# Substitutions in an antibody Fv modelled against a Gossypium pentatricopeptide repeat protein

The target is a pentatricopeptide repeat-containing protein from Gossypium.

Target sequence: MTMAFTPEMAINMWNHMVENHVSTLDESANELLIGLCNLGRLVEVKRFVETMLDKRISIYDSTMEKLKNPFYKKGRSFRDKYDSLSREWKAMKMS

Starting Fv, numbered sequentially along each chain: VH: EVQLVESGGGLVKPGGSLKLSCTASGFTFSSYNMSWVRQTPEKRLEWVAFINKYGDRSYYPDTVKGRFTISRDNAENTLYLQMSSLKSEDTAIYYCAREYDSTFEYWGLGTTLTVSS VL: DIQMTQSPSSLSASLGGRVTITCKASQDTQGLLAWYQHKPGKGPRLLIHYASTLQPGIPSRFSGSGSGRDYSFSISNLEPEDVATYYCLQVYSDPSFGAGTKLELK

This is the structural model for those sequences.
Amino acid sequence: MTMAFTPEMAINMWNHMVENHVSTLDESANELLIGLCNLGRLVEVKRFVETMLDKRISIYDSTMEKLKNPFYKKGRSFRDKYDSLSREWKAMKMS
Amino acid sequence: EVQLVESGGGLVKPGGSLKLSCTASGFTFSSYNMSWVRQTPEKRLEWVAFINKYGDRSYYPDTVKGRFTISRDNAENTLYLQMSSLKSEDTAIYYCAREYDSTFEYWGLGTTLTVSS
Amino acid sequence: DIQMTQSPSSLSASLGGRVTITCKASQDTQGLLAWYQHKPGKGPRLLIHYASTLQPGIPSRFSGSGSGRDYSFSISNLEPEDVATYYCLQVYSDPSFGAGTKLELK
Repeated sequence: MTMAFTPEMAINMWNHMVENHVSTLDESANELLIGLCNLGRLVEVKRFVETMLDKRISIYDSTMEKLKNPFYKKGRSFRDKYDSLSREWKAMKMS
Repeated sequence: EVQLVESGGGLVKPGGSLKLSCTASGFTFSSYNMSWVRQTPEKRLEWVAFINKYGDRSYYPDTVKGRFTISRDNAENTLYLQMSSLKSEDTAIYYCAREYDSTFEYWGLGTTLTVSS
Repeated sequence: DIQMTQSPSSLSASLGGRVTITCKASQDTQGLLAWYQHKPGKGPRLLIHYASTLQPGIPSRFSGSGSGRDYSFSISNLEPEDVATYYCLQVYSDPSFGAGTKLELK
């Protein structure tokens, strides 16, 4: 039974933790991405991935792979968004 | 000033081929995703091709997939649309469009393709 | 694919008046909705993106609103240069346009 949890509340809490430089939250950030993706909140997933990349918070290979199909099913707009995020993510892994 | 100028339209018989060009100026062409959008004689607007700013990803609706190929030359600030196996329903004014946040922000004046026997 | 149902197909209104055009999407587009003006011999002109954000240089008498599946576009203080065909566009999925609304002045 999910009690009072909303995607907006989780995103706000996570943003607060990132702004206070809590770098030990990689696991919870990746779980939040997958959760938002499962809820169909792809605009928020995109914003959250961008935040994680900007703050250099680790996105797991398995997480990026799980995001691909939901984005690709939405059509051209979200395919392009995923491709751009994936390119940036790969570049940061190799630096 | 952003400018997009399409060319290469004309009259083609069904089954024929034609290549459209769009020359861009007034902005850094290689920084933008680009699309082709057409207006049919019935005044309907239809997206027909997309290419990302790097030129390495392209997408098409099912209506033109396999017949149309979008490409770009970032050194020459030029976008292309190669069309083959043309049908009468491809008759339209073809616009080149610069994208911003998935929206067609700037458009050219269009070039007309007529497919008629 | 998301279908856009645009209403009405044509309008006739007086100078200085106000008109409203609607678009209904077959699915929630999450506000990823734009409005265009199209005049013969020119390329379409982006007026509004993200449902309600006015593009730079567009007069404030143009406005947009809505969310989910239901979107509206209005022009107040109609002027002769507003004679055009207007289109909505969703970009949440593969882009698709409404069928257009032809605006004429009485």

All structures, and the effect of every substitution, come from computational prediction rather than measurement.

## CDR-H2 and the VL tyrosines

The first mutant combines VH D56P with VL Y50F/Y92R. In the starting design, VH D56 forms a salt bridge with target R87, VL Y50 hydrogen-bonds to target R47, and VL Y92 lies against target K74 and F78. The mutant is a far poorer predicted binder, and the starting Fv remains the working design. No reliable binding mode emerges. Loss of the salt bridge and an arginine placed near target K74 are both plausible causes.

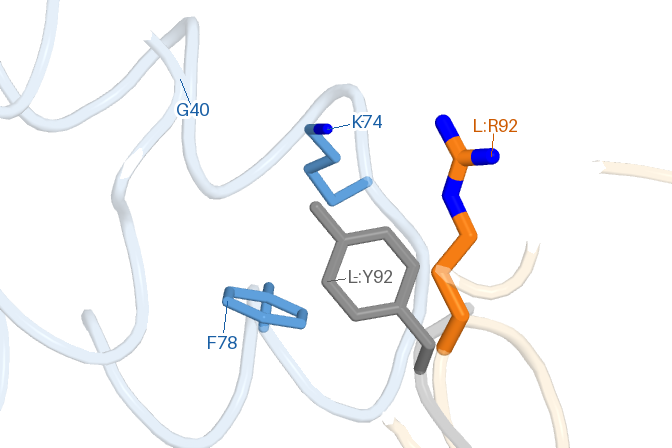
VL Y92R beside target G40, K74 and F78, with the old side chain in gray, the new one in orange and target residues in blue. These views use one predicted model apiece and draw its polar contacts as dashes; only those that persist from model to model count as bonds in the text.

Next, VH F50P/Y59W is joined by VL Y50Q. VH F50 rests on target R76 and D80, while VH Y59 lies along target R76 and R79 and hydrogen-bonds to D83. VL Y50 bonds to target R47. These substitutions are predicted to destabilize the complex severely, and the Fv cannot be placed with confidence. Proline removes an aromatic surface and may distort its strand, although its effect is not isolated.

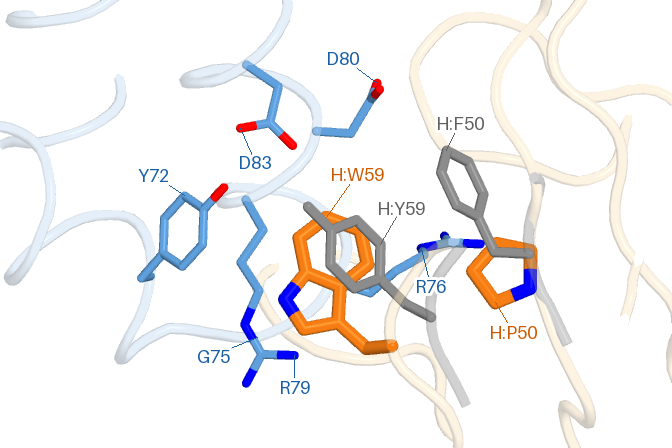
VH F50P/Y59W laid onto the working design's pose, with target Y72, G75, R76, R79, D80 and D83.

VH Y59R changes only the tyrosine that contacts target R76, R79 and D83. The result is a much poorer predicted binder. Its contacts are uncertain, but a positive side chain here would probably be repelled by the neighboring target arginines.

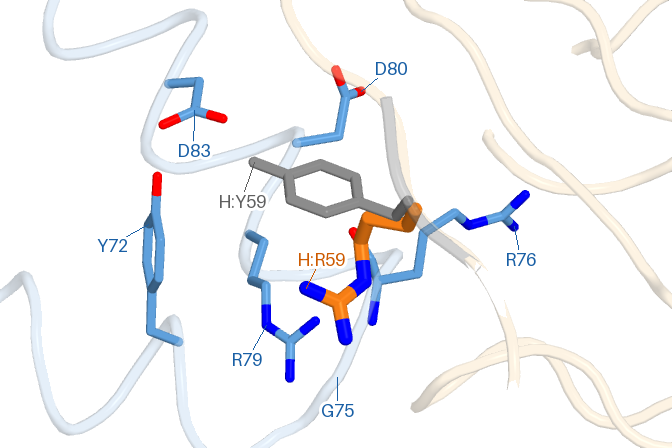
VH Y59R superimposed on the working design's pose, near target Y72, G75, R76, R79, D80 and D83.

## The CDR3 loops and target K74 to K81

VH S102D with VL D94N/P95T alters both CDR3 loops. VH S102 hydrogen-bonds to target K81, VL D94 bonds to the backbone of target R76, and VL P95 sits against that same arginine. This mutant is a poorer predicted binder and is set aside. Without a dependable model of the complex, contacts cannot explain the decline.

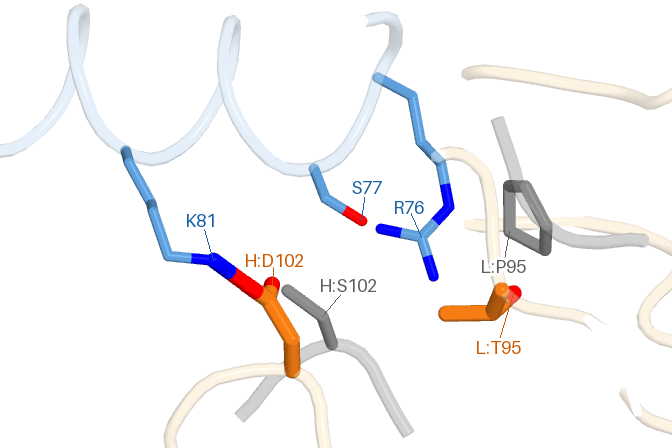
VH S102D and VL P95T with target R76, S77 and K81.

VL P95N, made alone, replaces the proline that sits against target R76. It is predicted to stabilize the complex greatly, and this mutant becomes the working design. The asparagine hydrogen-bonds to target R76. Nearby, VH S102 gains a hydrogen bond to target S77, and the backbones of VL S93 and target S77 now pair. An amide oxygen can accept a hydrogen bond from arginine, as a proline ring cannot, and removing the ring may also let the loop settle against the target.

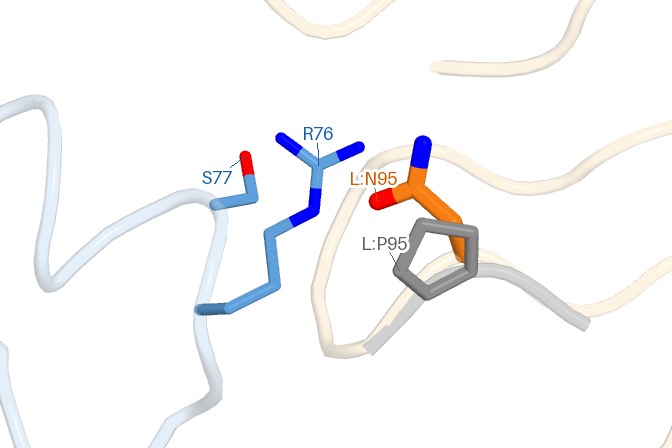
VL P95N with target R76 and S77.

VL L32A/V91F/Y92F involves a more hydrophobic patch. VL L32 contacts target V43 and F78, VL V91 bonds through its backbone to target S77, and VL Y92 covers target K74 and F78. The combination is a better predicted binder and is carried forward. VL A32 only grazes target V43, VL F91 keeps the backbone bond, and VL F92 adds target V43 to the tyrosine's contacts.

Elsewhere, VH D101 gains a salt bridge to target K46, and VL Q30 gains contact with target R41 and a hydrogen bond to the L42 backbone. The bond from VH S102 to target S77 is lost. The smaller residue at VL 32 may let its neighbors approach the target, but no single substitution can be credited.

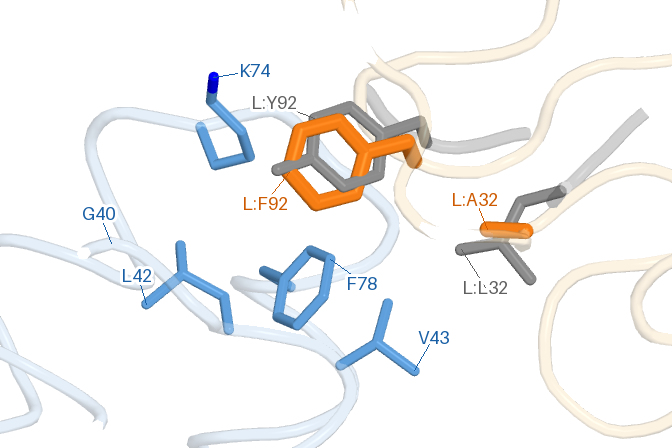
VL L32A/Y92F with target G40, L42, V43, K74 and F78.

The next mutant carries VH R57S and VL F92Y/N95D. VH R57 hydrogen-bonds to target Y72 and forms a salt bridge with D83. VL F92 covers target V43, K74 and F78, and VL N95 bonds to target R76. Predicted binding is essentially unchanged, so the working design is kept. VL D95 forms a salt bridge with target R76, and VL Y92 additionally reaches target L42 and the G40 backbone. However, VH S57 hardly meets target D83, and the bonds from VH Y59 to target D83, VH D101 to target K46, and VL S93 to the target S77 backbone disappear. Gains and losses appear to cancel.

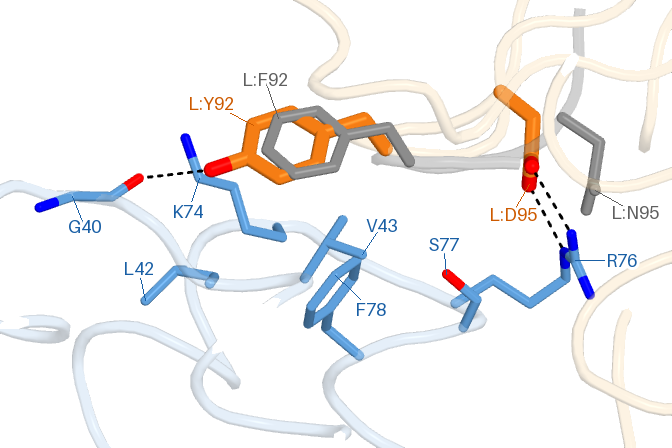
VL F92Y/N95D with target G40, L42, V43, K74, R76, S77 and F78.

VH S35K/D101Q is then paired with VL F92L. VH S35 makes marginal contact with target R76, VH D101 forms salt bridges with target K46 and K81, and VL F92 lies on target V43, K74 and F78. A large destabilization is predicted, with no well-defined complex. The VH substitutions remove an acid and add a base opposite basic target residues, which is probably unfavorable. The leucine's contribution is unknown.

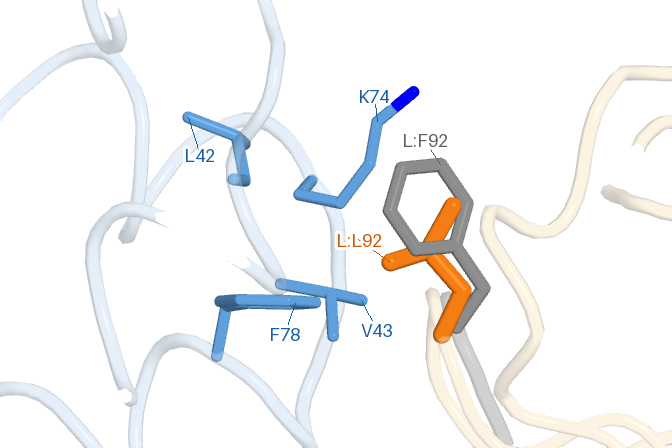
VL F92L laid onto the working design's pose, with target L42, V43, K74 and F78.

## CDR-H2 and the edges of the site

In VH D56G/Y59W with VL Q30Y, the original VH D56 pairs with target R87 and VH Y59 contacts target R76, R79 and D83. VL Q30 hydrogen-bonds to the backbone of target G40, L42 and V43 and rests against R41 and V43. This mutant is a far poorer predicted binder, and its position on the target is unresolved. Glycine cannot keep the salt bridge, and the bulkier aromatics may be unable to reproduce the original hydrogen bonds.

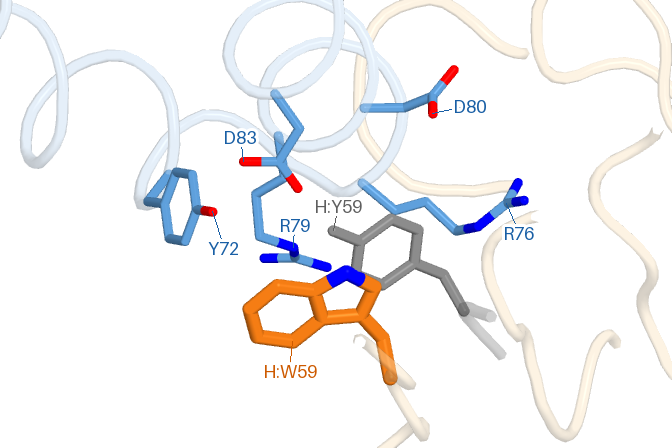
VH Y59W with target Y72, R76, R79, D80 and D83.

Another mutant combines VH F50M/Y59W with VL Y50L. VH F50 contacts target R76 and D80, VH Y59 contacts target R76, R79 and D83, and VL Y50 now only skims target V43, K46 and R47. The substitutions are predicted to destabilize the complex strongly. VH M50 keeps the same partners, while VL L50 just reaches target R47. VH W59 lies on target R76, R79 and D80 without bonding to D83, and VL S93 loses its backbone pairing with target S77. Retained packing may not make up for the missing hydrogen bonds.

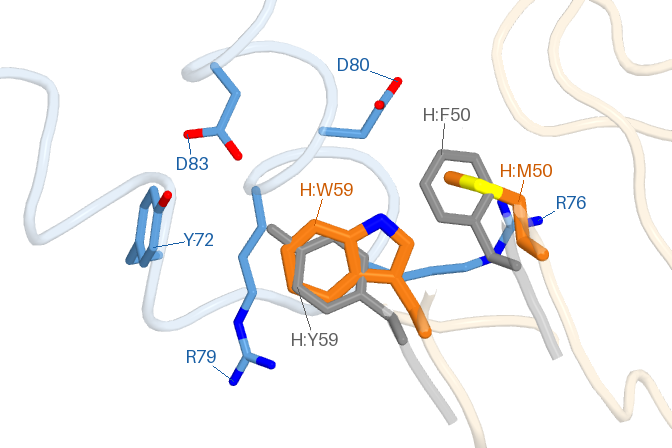
VH F50M/Y59W with target Y72, R76, R79, D80 and D83.

VH Y54F/D56S comes with VL T29V. VH Y54 leans on target R87 and VH D56 forms a salt bridge with it, whereas VL T29 has no consistent partner. The outcome is a much poorer predicted binder. VH F54 stays against target R87 and VL V29 brushes target V43, but VH S56 makes no lasting contact. The bond from VH Y59 to target D83 and the backbone pairing of VL S93 with target S77 are also lost. The missing salt bridge is a likely contributor, since mutants with proline or glycine at VH 56 also fare badly, although each carries other substitutions.

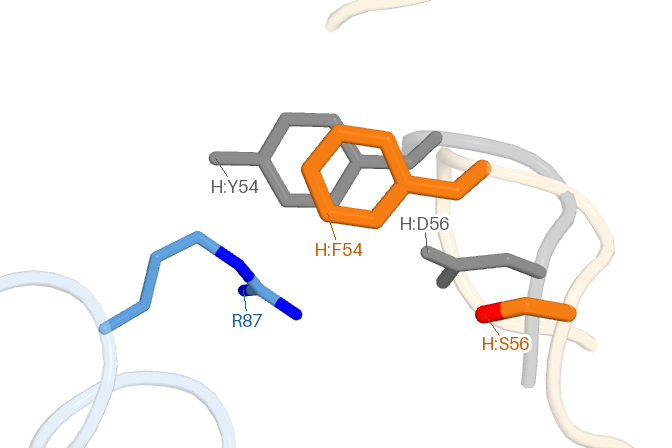
VH Y54F/D56S with target R87.

VH T103I changes a CDR-H3 residue that has no persistent contact with the target. It is predicted to leave the stability of the complex about the same and is not retained. Isoleucine does not engage the target either, which presumably explains the indifference.

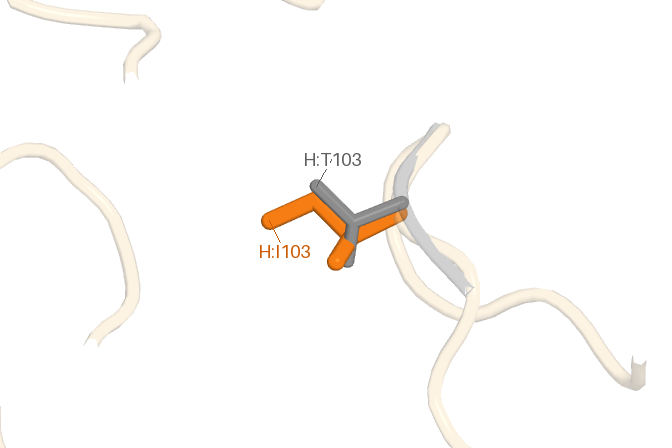
VH T103I, with no target residue near enough to be drawn.

## Around target R79 and V43

VH R57K/Y59E is combined with VL F92M. VH R57 bonds to target Y72 and D83, VH Y59 contacts target R76, R79 and D83, and VL F92 covers target V43, K74 and F78. Together the substitutions are predicted to stabilize the complex, and all three enter the working design. VH E59 stays against target R76 and forms a salt bridge with R79, giving up the bond to D83. VH K57 keeps the arginine's bonds, though close to the like charge of target R79, and VL M92 covers the same patch as before.

VH S102 and VL D94 also gain hydrogen bonds to target S77, while VH E99 comes near the similarly charged target D80. Charge complementarity at VH 59 is a reasonable explanation, consistent with the result for arginine there, but glutamate is not tested alone.

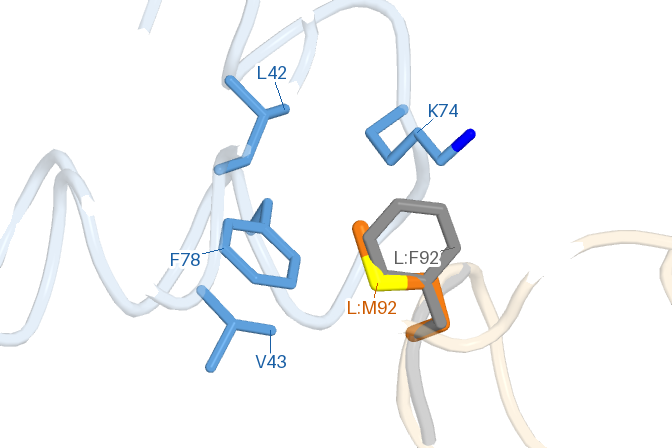
VL F92M with target L42, V43, K74 and F78.

The following mutant has VH N33K/K57H and VL Q30Y. VH N33 hydrogen-bonds to target D80, VH K57 bonds to target Y72 and D83, and VL Q30 holds the target backbone at G40, L42 and V43. It is a far poorer predicted binder, with no trustworthy placement. Histidine, being mostly neutral, probably weakens the pairing with target D83, and tyrosine lacks the amide suited to backbone bonding. Lysine at VH 33 could in principle pair with target D80, but its own effect cannot be separated.

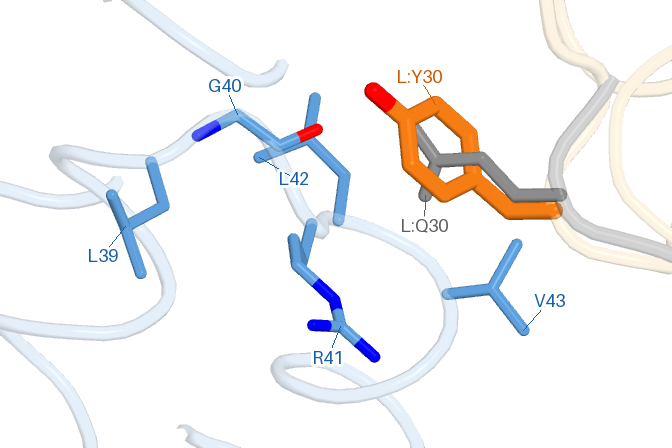
VL Q30Y superimposed on the working design's pose, with target L39, G40, R41, L42 and V43.

VL A32S adds a hydroxyl to a residue in glancing contact with target V43. The mutant is neither a clearly better nor a clearly poorer predicted binder, and alanine stays. Serine touches target V43 just as lightly. VH S102 loses its bond to the target S77 backbone and VL Y50 its packing against target V43, suggesting that these contacts matter little.

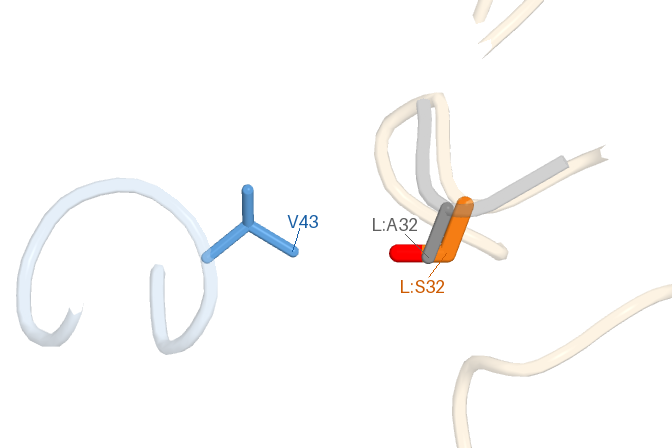
VL A32S with target V43.

VH E59Y with VL M92Y/S93G restores two starting tyrosines and introduces a glycine. VH E59 rests on target R76 and pairs with R79, VL M92 covers target V43, K74 and F78, and the VL S93 backbone bonds to target S77. The combination is predicted to destabilize the complex and is not kept. VH Y59 regains the bond to target D83 at the expense of the salt bridge, and VL Y92 keeps the methionine's partners. VL G93 still bonds to target S77 but no longer pairs with its backbone. VH S102 and VL D94 lose bonds to target S77, and VL D94 stops packing against target R76. Either the lost charge pair or a more flexible CDR-L3 could be responsible.

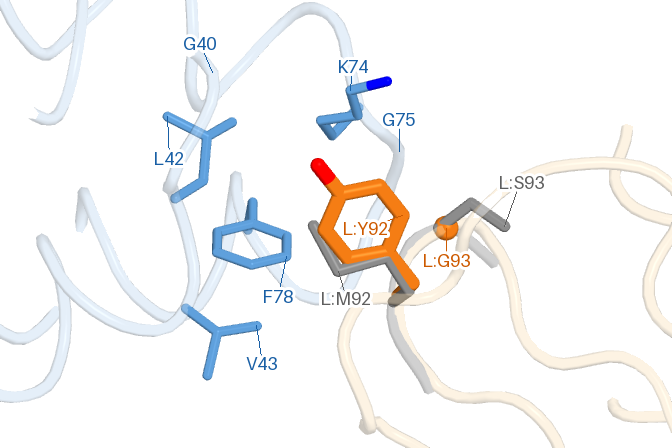
VL M92Y/S93G with target G40, L42, V43, K74, G75 and F78.

## The interface as a whole

The best design carries VH R57K/Y59E and VL L32A/V91F/Y92M/P95N. It is a far better predicted binder than the starting Fv, and its interface is modelled with confidence.

Final sequence: VH: EVQLVESGGGLVKPGGSLKLSCTASGFTFSSYNMSWVRQTPEKRLEWVAFINKYGDKSEYPDTVKGRFTISRDNAENTLYLQMSSLKSEDTAIYYCAREYDSTFEYWGLGTTLTVSS VL: DIQMTQSPSSLSASLGGRVTITCKASQDTQGALAWYQHKPGKGPRLLIHYASTLQPGIPSRFSGSGSGRDYSFSISNLEPEDVATYYCLQFMSDNSFGAGTKLELK

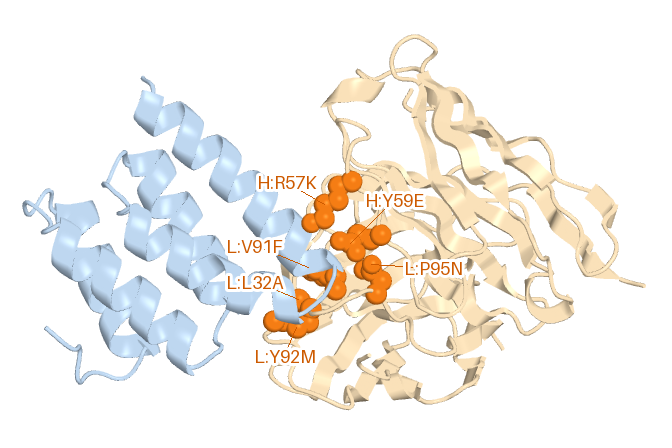
The whole final complex, with the target in pale blue, the Fv in pale orange and side chains that differ from the start as orange spheres.

The predictions favor a binder that meets this largely basic site with acids and hydrogen-bond acceptors. Target R76 is central, surrounded by VH W47 and F50, paired with VH E99 and bonded to VL N95. Asparagine in place of proline at VL 95 is the only gain traced to a single substitution, and aspartate there is tolerated in combination. The adjoining CDR-L3 backbone holds target S77. Further out, the favored design has VH D56 facing target R87, VH E59 facing target R79, and VH D101 between target K46 and K81. VH N33 and a basic residue at VH 57 serve the acidic target D80 and D83, respectively.

At target V43, K74 and F78, the predictions favor methionine or phenylalanine at VL 92, alongside a small residue at VL 32 and a glutamine at VL 30 that bonds to the target backbone. They argue most directly against arginine at VH 59. On the weaker evidence of combined substitutions, they also disfavor tryptophan there, tyrosine at VL 30, replacement of VH F50 or VL Y50, removal of the acids at VH 56 or 101, and added positive charge at VH 33, VH 35 or VL 92.